# Fitting a Nanobody to a Surface Both Greasy and Polar

How does a binder hold a surface that mixes greasy side chains with polar ones and a lone acid? Oily patches want close, well-shaped cover. Polar groups want hydrogen-bonding partners, and an acid left without one pays a price when water is pushed away. A binder here has to meet all these demands at once.

The target is an antirepressor protein C-terminal domain-containing protein from Moraxellaceae. The binder is a nanobody, which reaches the target mainly through three loops, CDR1, CDR2 and CDR3. Structures and binding effects alike are computed, read from how a structure prediction model judges the interface; nothing here is measured.

Target sequence: MIQQNLPFVPVKSAGTTPSYCLSTVAKMLQLSPRKFIQWLATNHYIFKRQSQSAWEAYQSHVNSNLLTHHMIRIEHRSGEVSFEMQVRVTDKGINHFTQVLA

Starting nanobody: QVQLVESGGGLVQAGGSLRLSCAASGYTSSIAVMGWYRQAPGKERELVAGILTKVGFTYYADSVKGRFTISRDNAKNTVYLQMNSLKPEDTAVYYCAAKRFTGGIKKYWGQGTQVTVSS

Predicted complex (target, then binder):
């Protein structure tokens, strides 16, 4: 059973362009995180595959470098490791959102 | 109830520098971003640079990146645009802008200041 060999997620941001999670960007823009995320979903920046799934960015916004994905590694107190996909906003994305939210 | 007053525009030769200032007054506590736009004759108004007031994050149009620097004096609600290596293509009316996103979207403009870059 090879499914127990979870892919290694690179250590964050060594020499890469900065990116920010959605709640951090909402705080930077002085918006509630809930309202910002709802706006992103309504305007087709992010989606869920199922109601319980993590948010994902639409590929067009990844291709234009507004949004990106970050696989984060979570170590549970039991010793188990899981991975969670996290939508992040690039510097270009922050610039974009300051203009289109107007 | 937000007033923006620009200063620092003028005539300068290509390769020269100017520093624009924008002082914000009135009810400024919820302003999330301040910045600069410009409009050349016959063109659409375009973003030049912006700064997020809470965290100091800055962003620039590609055409000015590396030549222009936006900064803010936190104590005085004043933003600056240092414009170096000016080109005739930078000739425009420069407008200060401020934006609030919470409590209804509001955008405030200054009167504009002329920047003219001679060859």

Numbering is sequential along each chain, not an antibody scheme. The target's site combines helix residues (Lys27 to Leu29, and Asp91 to Leu101) with loop residues Gln30, Leu31 and Ala102. The starting nanobody is the first template; each candidate is compared with the current template and replaces it only if predicted to bind better.

## 1. Tyr59, Lys99 and Phe101

Is the interaction with the target likely to be reinforced by p.Tyr59Leu/p.Lys99His/p.Phe101Trp? In the template, CDR2 Tyr59 packs on the target's Asn95 and Thr98 and hydrogen-bonds to Thr98. In CDR3, Lys99 bonds to the backbone of Thr98, while Phe101 covers target Leu29, Leu31, Thr98 and Leu101.

No, it is likely badly undermined, and the template stays. The model finds no reliable placement for the new side chains. Leucine cannot replace tyrosine's hydrogen bond, which may contribute, but three mutations together leave the blame shared.

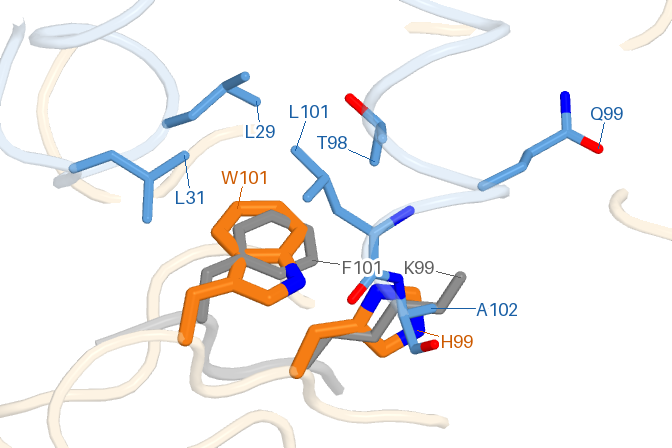
Close-up of p.Lys99His and p.Phe101Trp near the target's Leu29, Leu31, Thr98, Gln99, Leu101 and Ala102, with old side chains gray, new ones orange and target residues blue. Each close-up shows one of several predicted models, with close polar atoms joined by dashes; the discussion ignores those that don't recur across predictions.

## 2. Thr53, Lys54 and Lys99

After p.Thr53Ile/p.Lys54Arg/p.Lys99Leu, does the predicted binding to the target go down? CDR2 Thr53 hydrogen-bonds to the target's Gln30, and its neighbor Lys54 packs on the same residue. Lys99 again bonds to the backbone of Thr98.

Yes, it goes down, and by a lot; the template is unchanged. No trustworthy pose emerges. Isoleucine and leucine are both greasy and cannot make the lost side-chain hydrogen bonds, a plausible cause, though this candidate does not separate the three mutations.

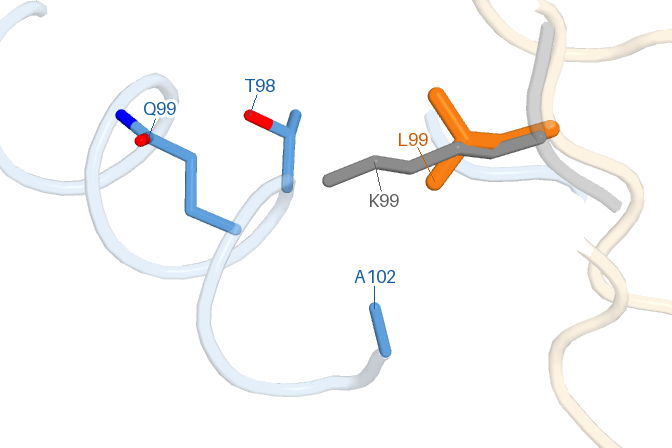
Close-up of p.Lys99Leu, laid onto the earlier design's pose, near the target's Thr98, Gln99 and Ala102.

## 3. Phe57, Thr58 and Thr102

Is p.Phe57Arg/p.Thr58Pro/p.Thr102Ser bad news for the binding of the nanobody? CDR2 Phe57 packs on the target's Tyr20, Met28, Asp91 and Ile94. Next to it, Thr58 has no steady contact, and CDR3 Thr102 only grazes Gln30 and Leu31.

No, it's good news: binding is predicted to improve, and this candidate becomes the template. Arg57 forms a salt bridge with Asp91, bonds to that residue's backbone and to Asn95, and still packs on Ile94. Pro58 and Ser102 touch no more than their predecessors did. The new charge pairing probably helps, but the gain belongs to the trio until a variant separates them.

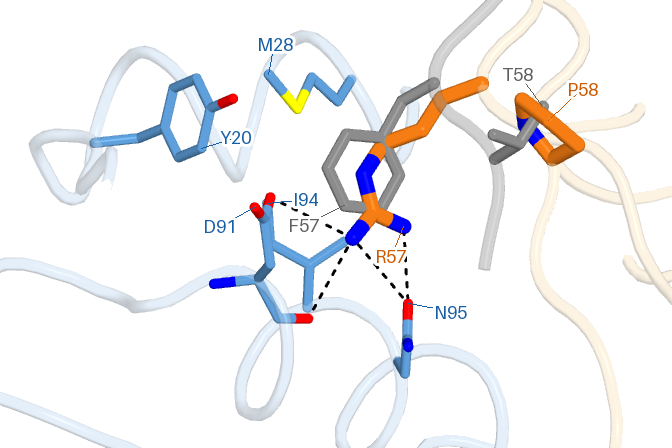
Close-up of p.Phe57Arg and p.Thr58Pro near the target's Tyr20, Met28, Asp91, Ile94 and Asn95.

## 4. Arg57 alone

Is the interaction with the target likely to be reinforced by p.Arg57Asn? The template's Arg57 holds Asp91 by salt bridge and backbone hydrogen bond, bonds to Asn95 and packs on Ile94.

No, it is likely severely undermined, so Arg57 stays. The predicted complex loses any dependable arrangement. Asparagine is polar but shorter and uncharged, so it cannot form a salt bridge with Asp91; that is the likely reason. As a single mutation, this shows that the template depends on position 57.

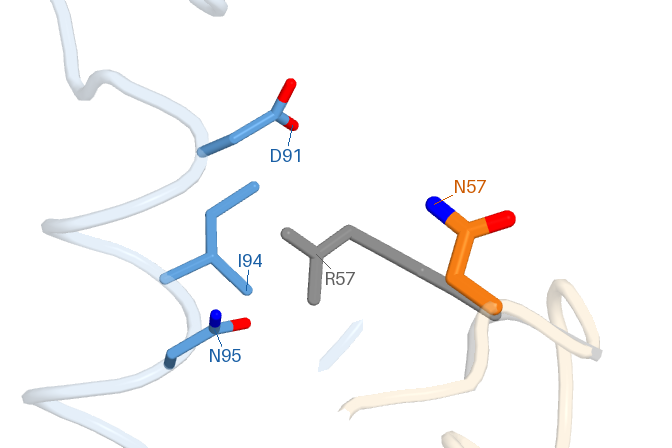
Close-up of p.Arg57Asn, laid onto the earlier design's pose, near the target's Asp91, Ile94 and Asn95.

## 5. Ala32 alone

With p.Ala32Met in place, is the expected binding to the target going down? Ala32, in CDR1, is a small residue packed on the target's Leu29 and Gln30.

Yes, it goes down sharply, and alanine is kept. The model no longer places the binder with confidence. Methionine is much bulkier, and the likely trouble is a lack of room where alanine sits close to the target.

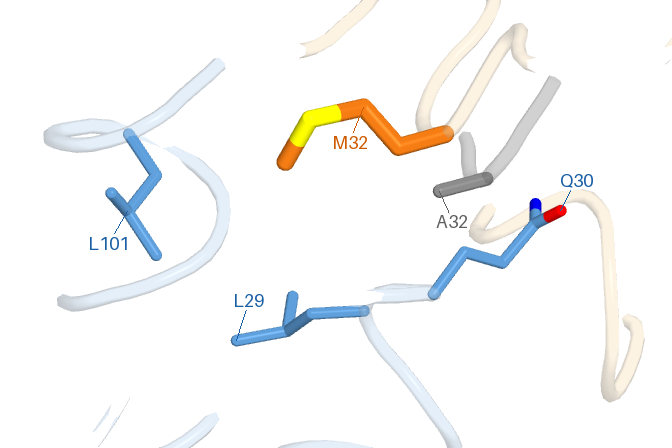
Close-up of p.Ala32Met near the target's Leu29, Gln30 and Leu101.

## 6. Leu52, Tyr59 and Phe101

Would p.Leu52Phe/p.Tyr59Asn/p.Phe101Ile be bad news for binding? CDR2 Leu52 packs on the target's Met28. Tyr59 keeps its packing on Asn95 and Thr98 and its hydrogen bond to Thr98, and Phe101 still covers Leu29, Leu31, Thr98 and Leu101.

Yes, it's very bad news by prediction, and the template stands. None of the new side chains gets a credible position. Two aromatic rings are lost from the interface at once, which may cost packing, but the candidate cannot say which mutation matters most.

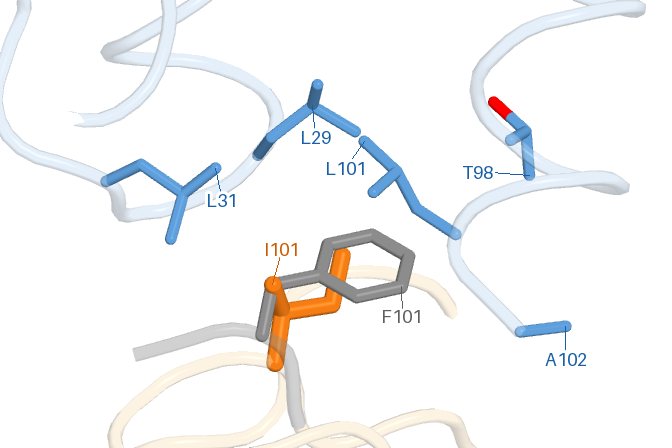
Close-up of p.Phe101Ile near the target's Leu29, Leu31, Thr98, Leu101 and Ala102.

## 7. Arg57, Ser102 and Lys107

Is the interaction with the target likely to be reinforced by p.Arg57Phe/p.Ser102Thr/p.Lys107Arg? The first two mutations restore starting residues. Arg57 has its bonds to Asp91 and Asn95, Ser102 grazes Gln30 and Leu31, and CDR3 Lys107 packs on the target's Ala102.

No, it is likely strongly undermined, and the template carries on. The contacts cannot be read with confidence. Phenylalanine has no charge to offer Asp91, which fits the loss seen with asparagine, although two other mutations share this result.

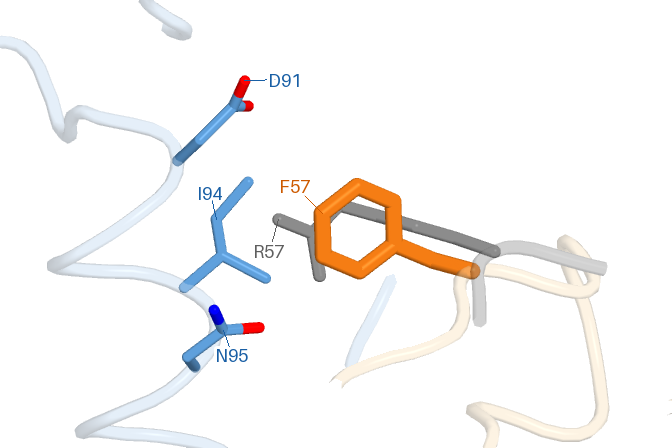
Close-up of p.Arg57Phe near the target's Asp91, Ile94 and Asn95.

## 8. Lys54 alone

After p.Lys54Arg, is the binding to the target expected to go down? Lys54 lies over the target's Gln30.

No, it stays about level, so the template keeps its lysine. Arg54 still packs on Gln30 and adds a hydrogen bond to the backbone of the target's Lys27. Both residues are long and positively charged, which probably explains why they are nearly interchangeable; the extra bond brings no clear predicted benefit.

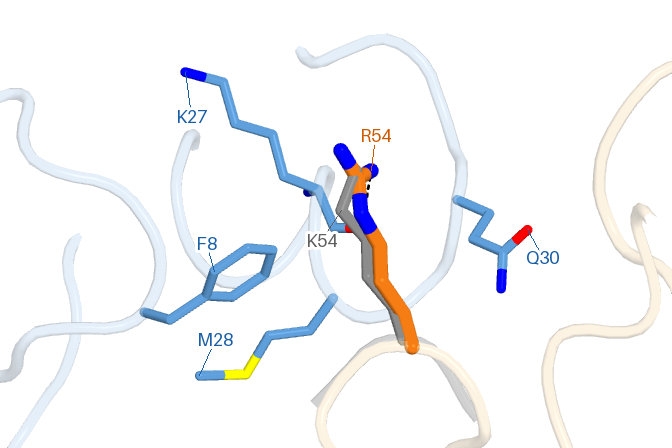
Close-up of p.Lys54Arg near the target's Phe8, Lys27, Met28 and Gln30.

## 9. Ile31, Tyr59 and Lys107

Is p.Ile31Leu/p.Tyr59Asn/p.Lys107Phe bad news for the nanobody's binding? CDR1 Ile31 bonds to the target's Gln30 through its own backbone. Tyr59 packs on Asn95 and Thr98 and bonds to Thr98, and Lys107 rests against Ala102.

Yes, it's seriously bad news in the model, and nothing is carried forward. The binding pose becomes uncertain throughout. Asparagine is smaller than tyrosine and has no ring, so lost packing is a reasonable suspect, but not a proven one in a triple mutation.

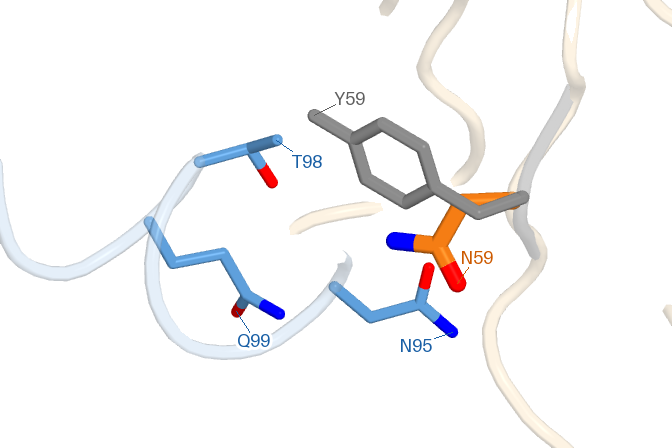
Close-up of p.Tyr59Asn, laid onto the earlier design's pose, near the target's Asn95, Thr98 and Gln99.

## 10. Tyr59 alone

Is the interaction with the target likely to be reinforced by p.Tyr59Ala? This mutation tests by itself the tyrosine that packs on Asn95 and Thr98 and hydrogen-bonds to Thr98.

No, it is likely undermined, clearly though not drastically, and Tyr59 remains. Ala59 makes only slight contact with Asn95, and the binder's Lys99 loses its packing on the target's Ala102. Alanine has neither the ring nor the hydroxyl, so it probably gives up both packing and hydrogen bond.

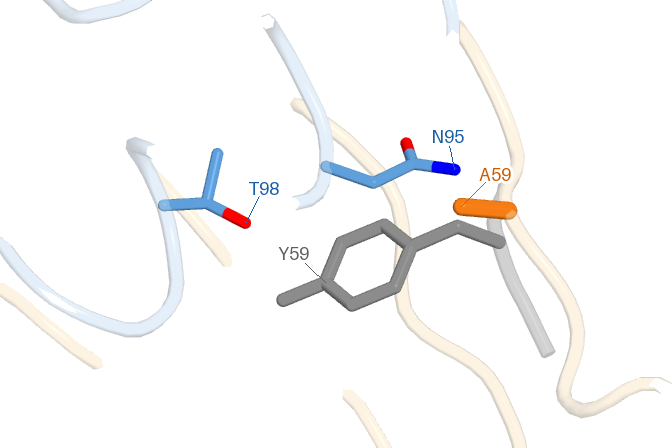
Close-up of p.Tyr59Ala near the target's Asn95 and Thr98.

## 11. Arg57, Pro58 and Phe101

Following p.Arg57Tyr/p.Pro58Thr/p.Phe101Leu, does predicted binding go down? Arg57 pairs with Asp91, Pro58 has no steady target contact, and Phe101 spans Leu29, Leu31, Thr98 and Leu101 of the target.

Yes, it goes down heavily, and the template is retained. No new contact can be assigned reliably. Tyrosine can hydrogen-bond but lacks arginine's positive charge, a likely weakness beside Asp91. The other two mutations may also contribute.

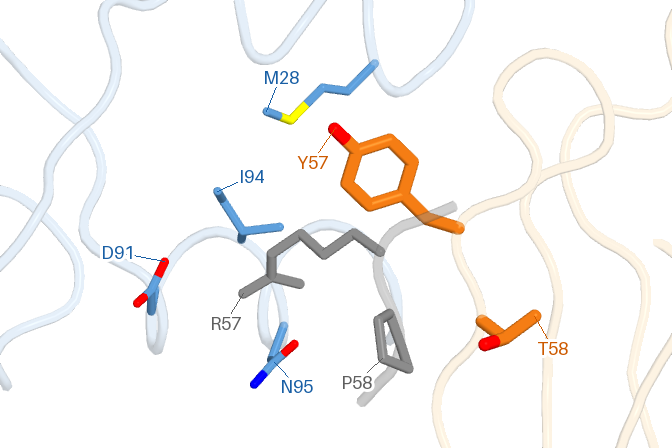
Close-up of p.Arg57Tyr and p.Pro58Thr near the target's Met28, Asp91, Ile94 and Asn95.

## 12. Ser29, Lys99 and Ser102

Is p.Ser29Tyr/p.Lys99Tyr/p.Ser102Ile bad news for binding? CDR1 Ser29 brushes the target's Gln30, and Ser102 brushes Gln30 and Leu31. Lys99 does more, bonding to the backbone of Thr98 and packing on Ala102.

Yes, it's bad news, a plain predicted loss, and the template holds. Tyr99 still packs on Ala102 but drops the bond to Thr98, while Tyr29 and Ile102 add nothing firm. Elsewhere, Lys107 gains a bond to the backbone of Ala102, Tyr59 loses its bond to Thr98, and Ile105 loses its packing on Ala102. The net loss of polar contacts at Thr98 may explain the drop, without singling out one mutation.

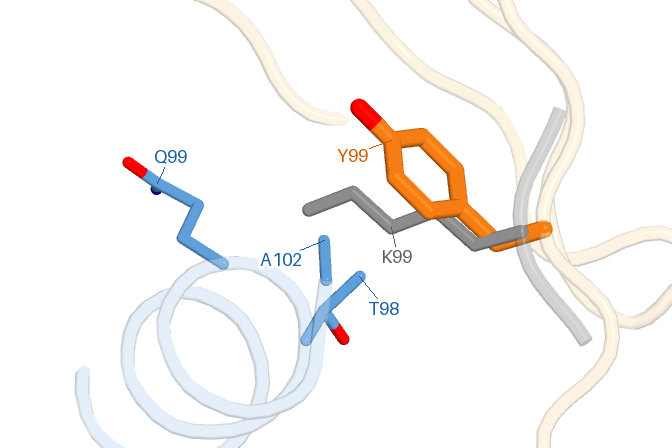
Close-up of p.Lys99Tyr near the target's Thr98, Gln99 and Ala102.

## 13. Ala32, Val33 and Thr53

Is the interaction with the target likely to be reinforced by p.Ala32Ile/p.Val33Pro/p.Thr53Ile? Ala32 packs on Leu29 and Gln30, its CDR1 neighbor Val33 packs on Thr98, and Thr53 hydrogen-bonds to Gln30.

No, it is likely greatly undermined, and the template stays put. The modelled interface is too uncertain to interpret. Isoleucine is larger than alanine, so crowding at position 32 is again a possibility, but the blame cannot be divided.

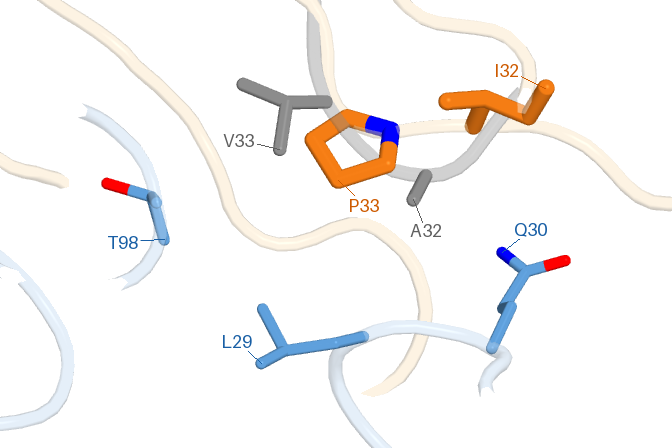
Close-up of p.Ala32Ile and p.Val33Pro, laid onto the earlier design's pose, near the target's Leu29, Gln30 and Thr98.

## 14. Ser30, Thr53 and Phe101

With p.Ser30Ala/p.Thr53Phe/p.Phe101Leu, is the predicted binding going down? The binder's Ser30 lightly touches the target's Gln30, Thr53 bonds to it, and Phe101 covers Leu29, Leu31, Thr98 and Leu101.

Yes, it goes down a great deal, and the template survives. Here the contacts can be read: Ala30 and Phe53 make no steady contact, and the binder's Leu101 keeps Leu29, Leu31 and Leu101 of the target but loses Thr98. Phenylalanine cannot replace threonine's hydrogen bond to Gln30, a likely part of the loss.

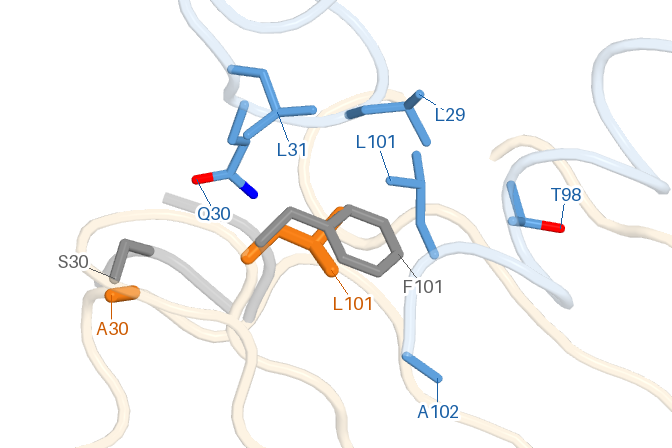
Close-up of p.Phe101Leu and p.Ser30Ala near the target's Leu29, Gln30, Leu31, Thr98, Leu101 and Ala102.

## 15. Arg57, Arg100 and Ser102

Is p.Arg57Phe/p.Arg100Glu/p.Ser102Thr bad news for the binder? Arg57 makes its salt bridge with Asp91, CDR3 Arg100 has no steady target contact, and Ser102 only skims Gln30 and Leu31.

Yes, it's very bad news as predicted, and the template is not replaced. The complex again lacks a convincing pose. The missing positive charge opposite Asp91 is the simplest suspect, though Glu100 also alters the binder's charge and cannot be excluded.

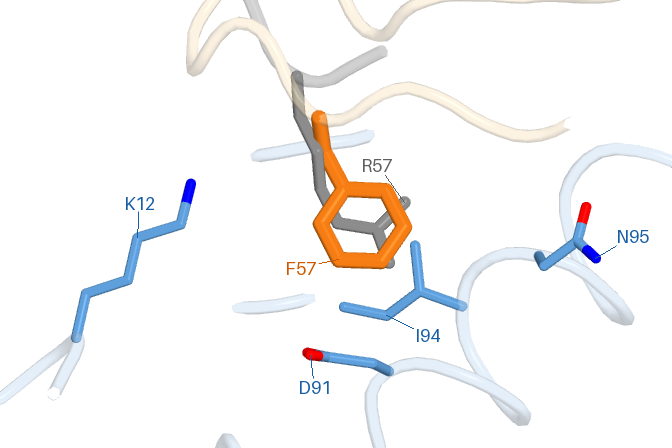
Close-up of p.Arg57Phe near the target's Lys12, Asp91, Ile94 and Asn95.

## 16. Ile105 alone

Is the interaction with the target likely to be reinforced by p.Ile105Pro? Ile105, late in CDR3, packs on the target's Leu101 and Ala102.

Yes, it is likely reinforced, and this candidate becomes the new template. Pro105 keeps Ala102 but gives up Leu101, while the binder's Phe101 gains packing on Ala102. One contact is traded for another, so the contacts alone do not fully explain the improvement.

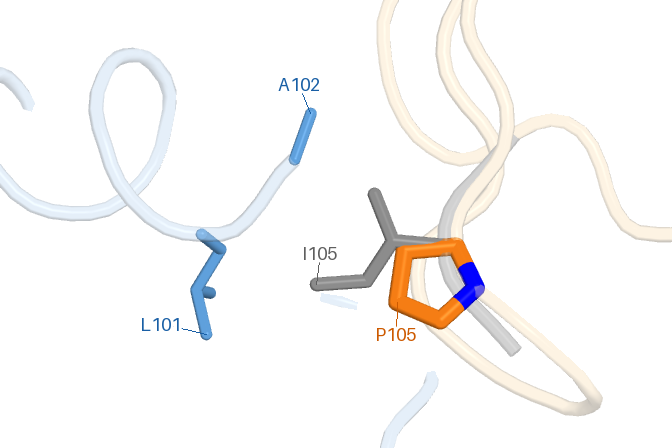
Close-up of p.Ile105Pro near the target's Leu101 and Ala102.

## 17. Lys54, Val55 and Phe101

After p.Lys54Phe/p.Val55Tyr/p.Phe101Trp, does the expected binding go down? In CDR2, Lys54 packs on Gln30 and Val55 on Met28. Phe101 now covers Leu29, Leu31, Thr98, Leu101 and Ala102 of the target.

Yes, it goes down steeply, and the template remains. The model offers no stable reading of the contacts. All three new side chains are large aromatics, and crowding is a fair guess, but no single one can be held responsible.

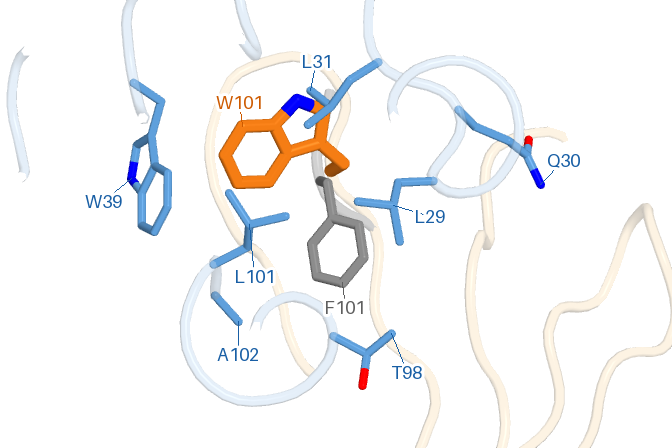
Close-up of p.Phe101Trp, laid onto the earlier design's pose, near the target's Leu29, Gln30, Leu31, Trp39, Thr98, Leu101 and Ala102.

## 18. Ala32, Tyr59 and Ser102

Is p.Ala32Asp/p.Tyr59Phe/p.Ser102Val bad news for binding? Ala32 packs on Gln30, Tyr59 packs on Asn95 and Thr98 with a hydrogen bond to Thr98, and Ser102 barely reaches Gln30 and Leu31.

Yes, it's bad news on a large scale, by prediction, and the template is kept. No dependable pose remains. Phenylalanine preserves the ring but lacks the hydroxyl, so the bond to Thr98 cannot form; how much that matters beside the new charge at position 32 stays open.

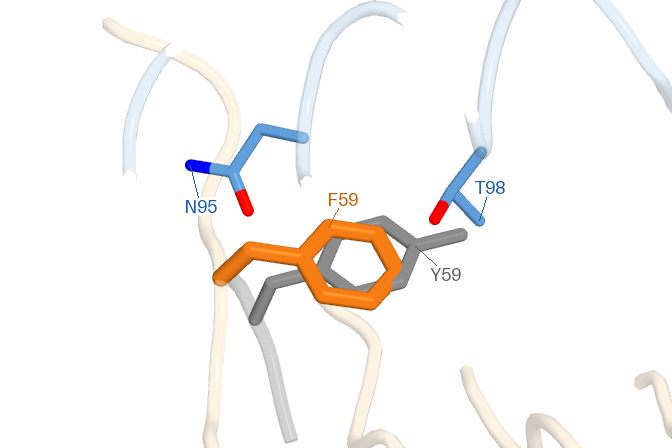
Close-up of p.Tyr59Phe near the target's Asn95 and Thr98.

## 19. Thr53 alone

Is the interaction with the target likely to be reinforced by p.Thr53Ser? Thr53 hydrogen-bonds to the target's Gln30, and serine also carries a hydroxyl.

No, it is likely badly undermined, and Thr53 stays. The model loses confidence in the whole pose. Serine lacks only threonine's methyl group, and the contacts do not explain why so small a mutation is predicted to cost so much.

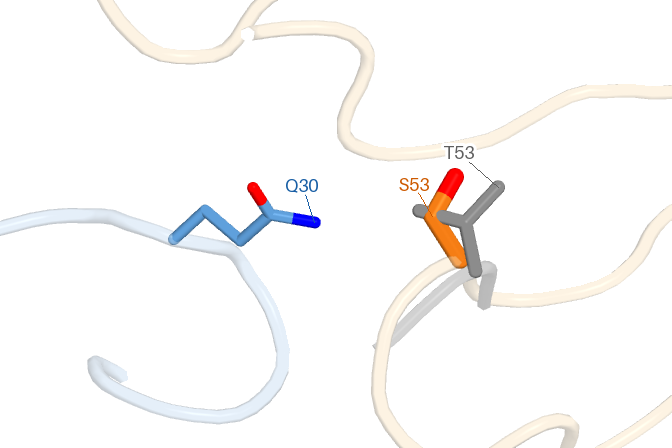
Close-up of p.Thr53Ser, laid onto the earlier design's pose, near the target's Gln30.

## The best design and what the target wants

The overall best is the template that gained p.Ile105Pro. It differs from the starting nanobody by p.Phe57Arg/p.Thr58Pro/p.Thr102Ser/p.Ile105Pro and is predicted to bind much better, with moderate confidence in its interface.

Final nanobody: QVQLVESGGGLVQAGGSLRLSCAASGYTSSIAVMGWYRQAPGKERELVAGILTKVGRPYYADSVKGRFTISRDNAKNTVYLQMNSLKPEDTAVYYCAAKRFSGGPKKYWGQGTQVTVSS

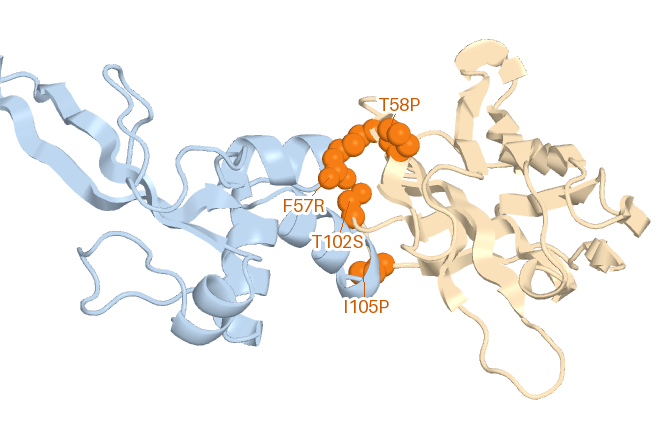
The whole final complex, with the target pale blue, the binder pale orange, and the side chains that differ from the start shown as orange spheres.

The predictions favor a long, positively charged side chain at binder position 57, facing the target's Asp91. Asparagine alone fails there, and phenylalanine and tyrosine fail in company. Position 59 favors tyrosine, which joins ring packing to a hydrogen bond at Thr98: alanine alone costs binding, and leucine, asparagine and phenylalanine appear only in losing combinations.

At Gln30, the predictions favor threonine at position 53, even over serine, for reasons that remain unclear. Position 54 accepts lysine or arginine. Position 32 favors small alanine; methionine alone is costly, and isoleucine and aspartate do poorly alongside other mutations.

In CDR3, phenylalanine at position 101 looks best over the greasy patch, and lysine at 99 suits the backbone of Thr98, but their replacements were never tested singly. Proline is favored over isoleucine at 105. Pro58 and Ser102 arrived with Arg57, so their own value is unknown.

What to avoid, then, is removing the positive charge near Asp91, trimming Tyr59, or adding bulk at Ala32. Greasy replacements for the hydrogen-bonding Thr53 and Lys99 also look unwise, though that evidence comes only from combined mutations.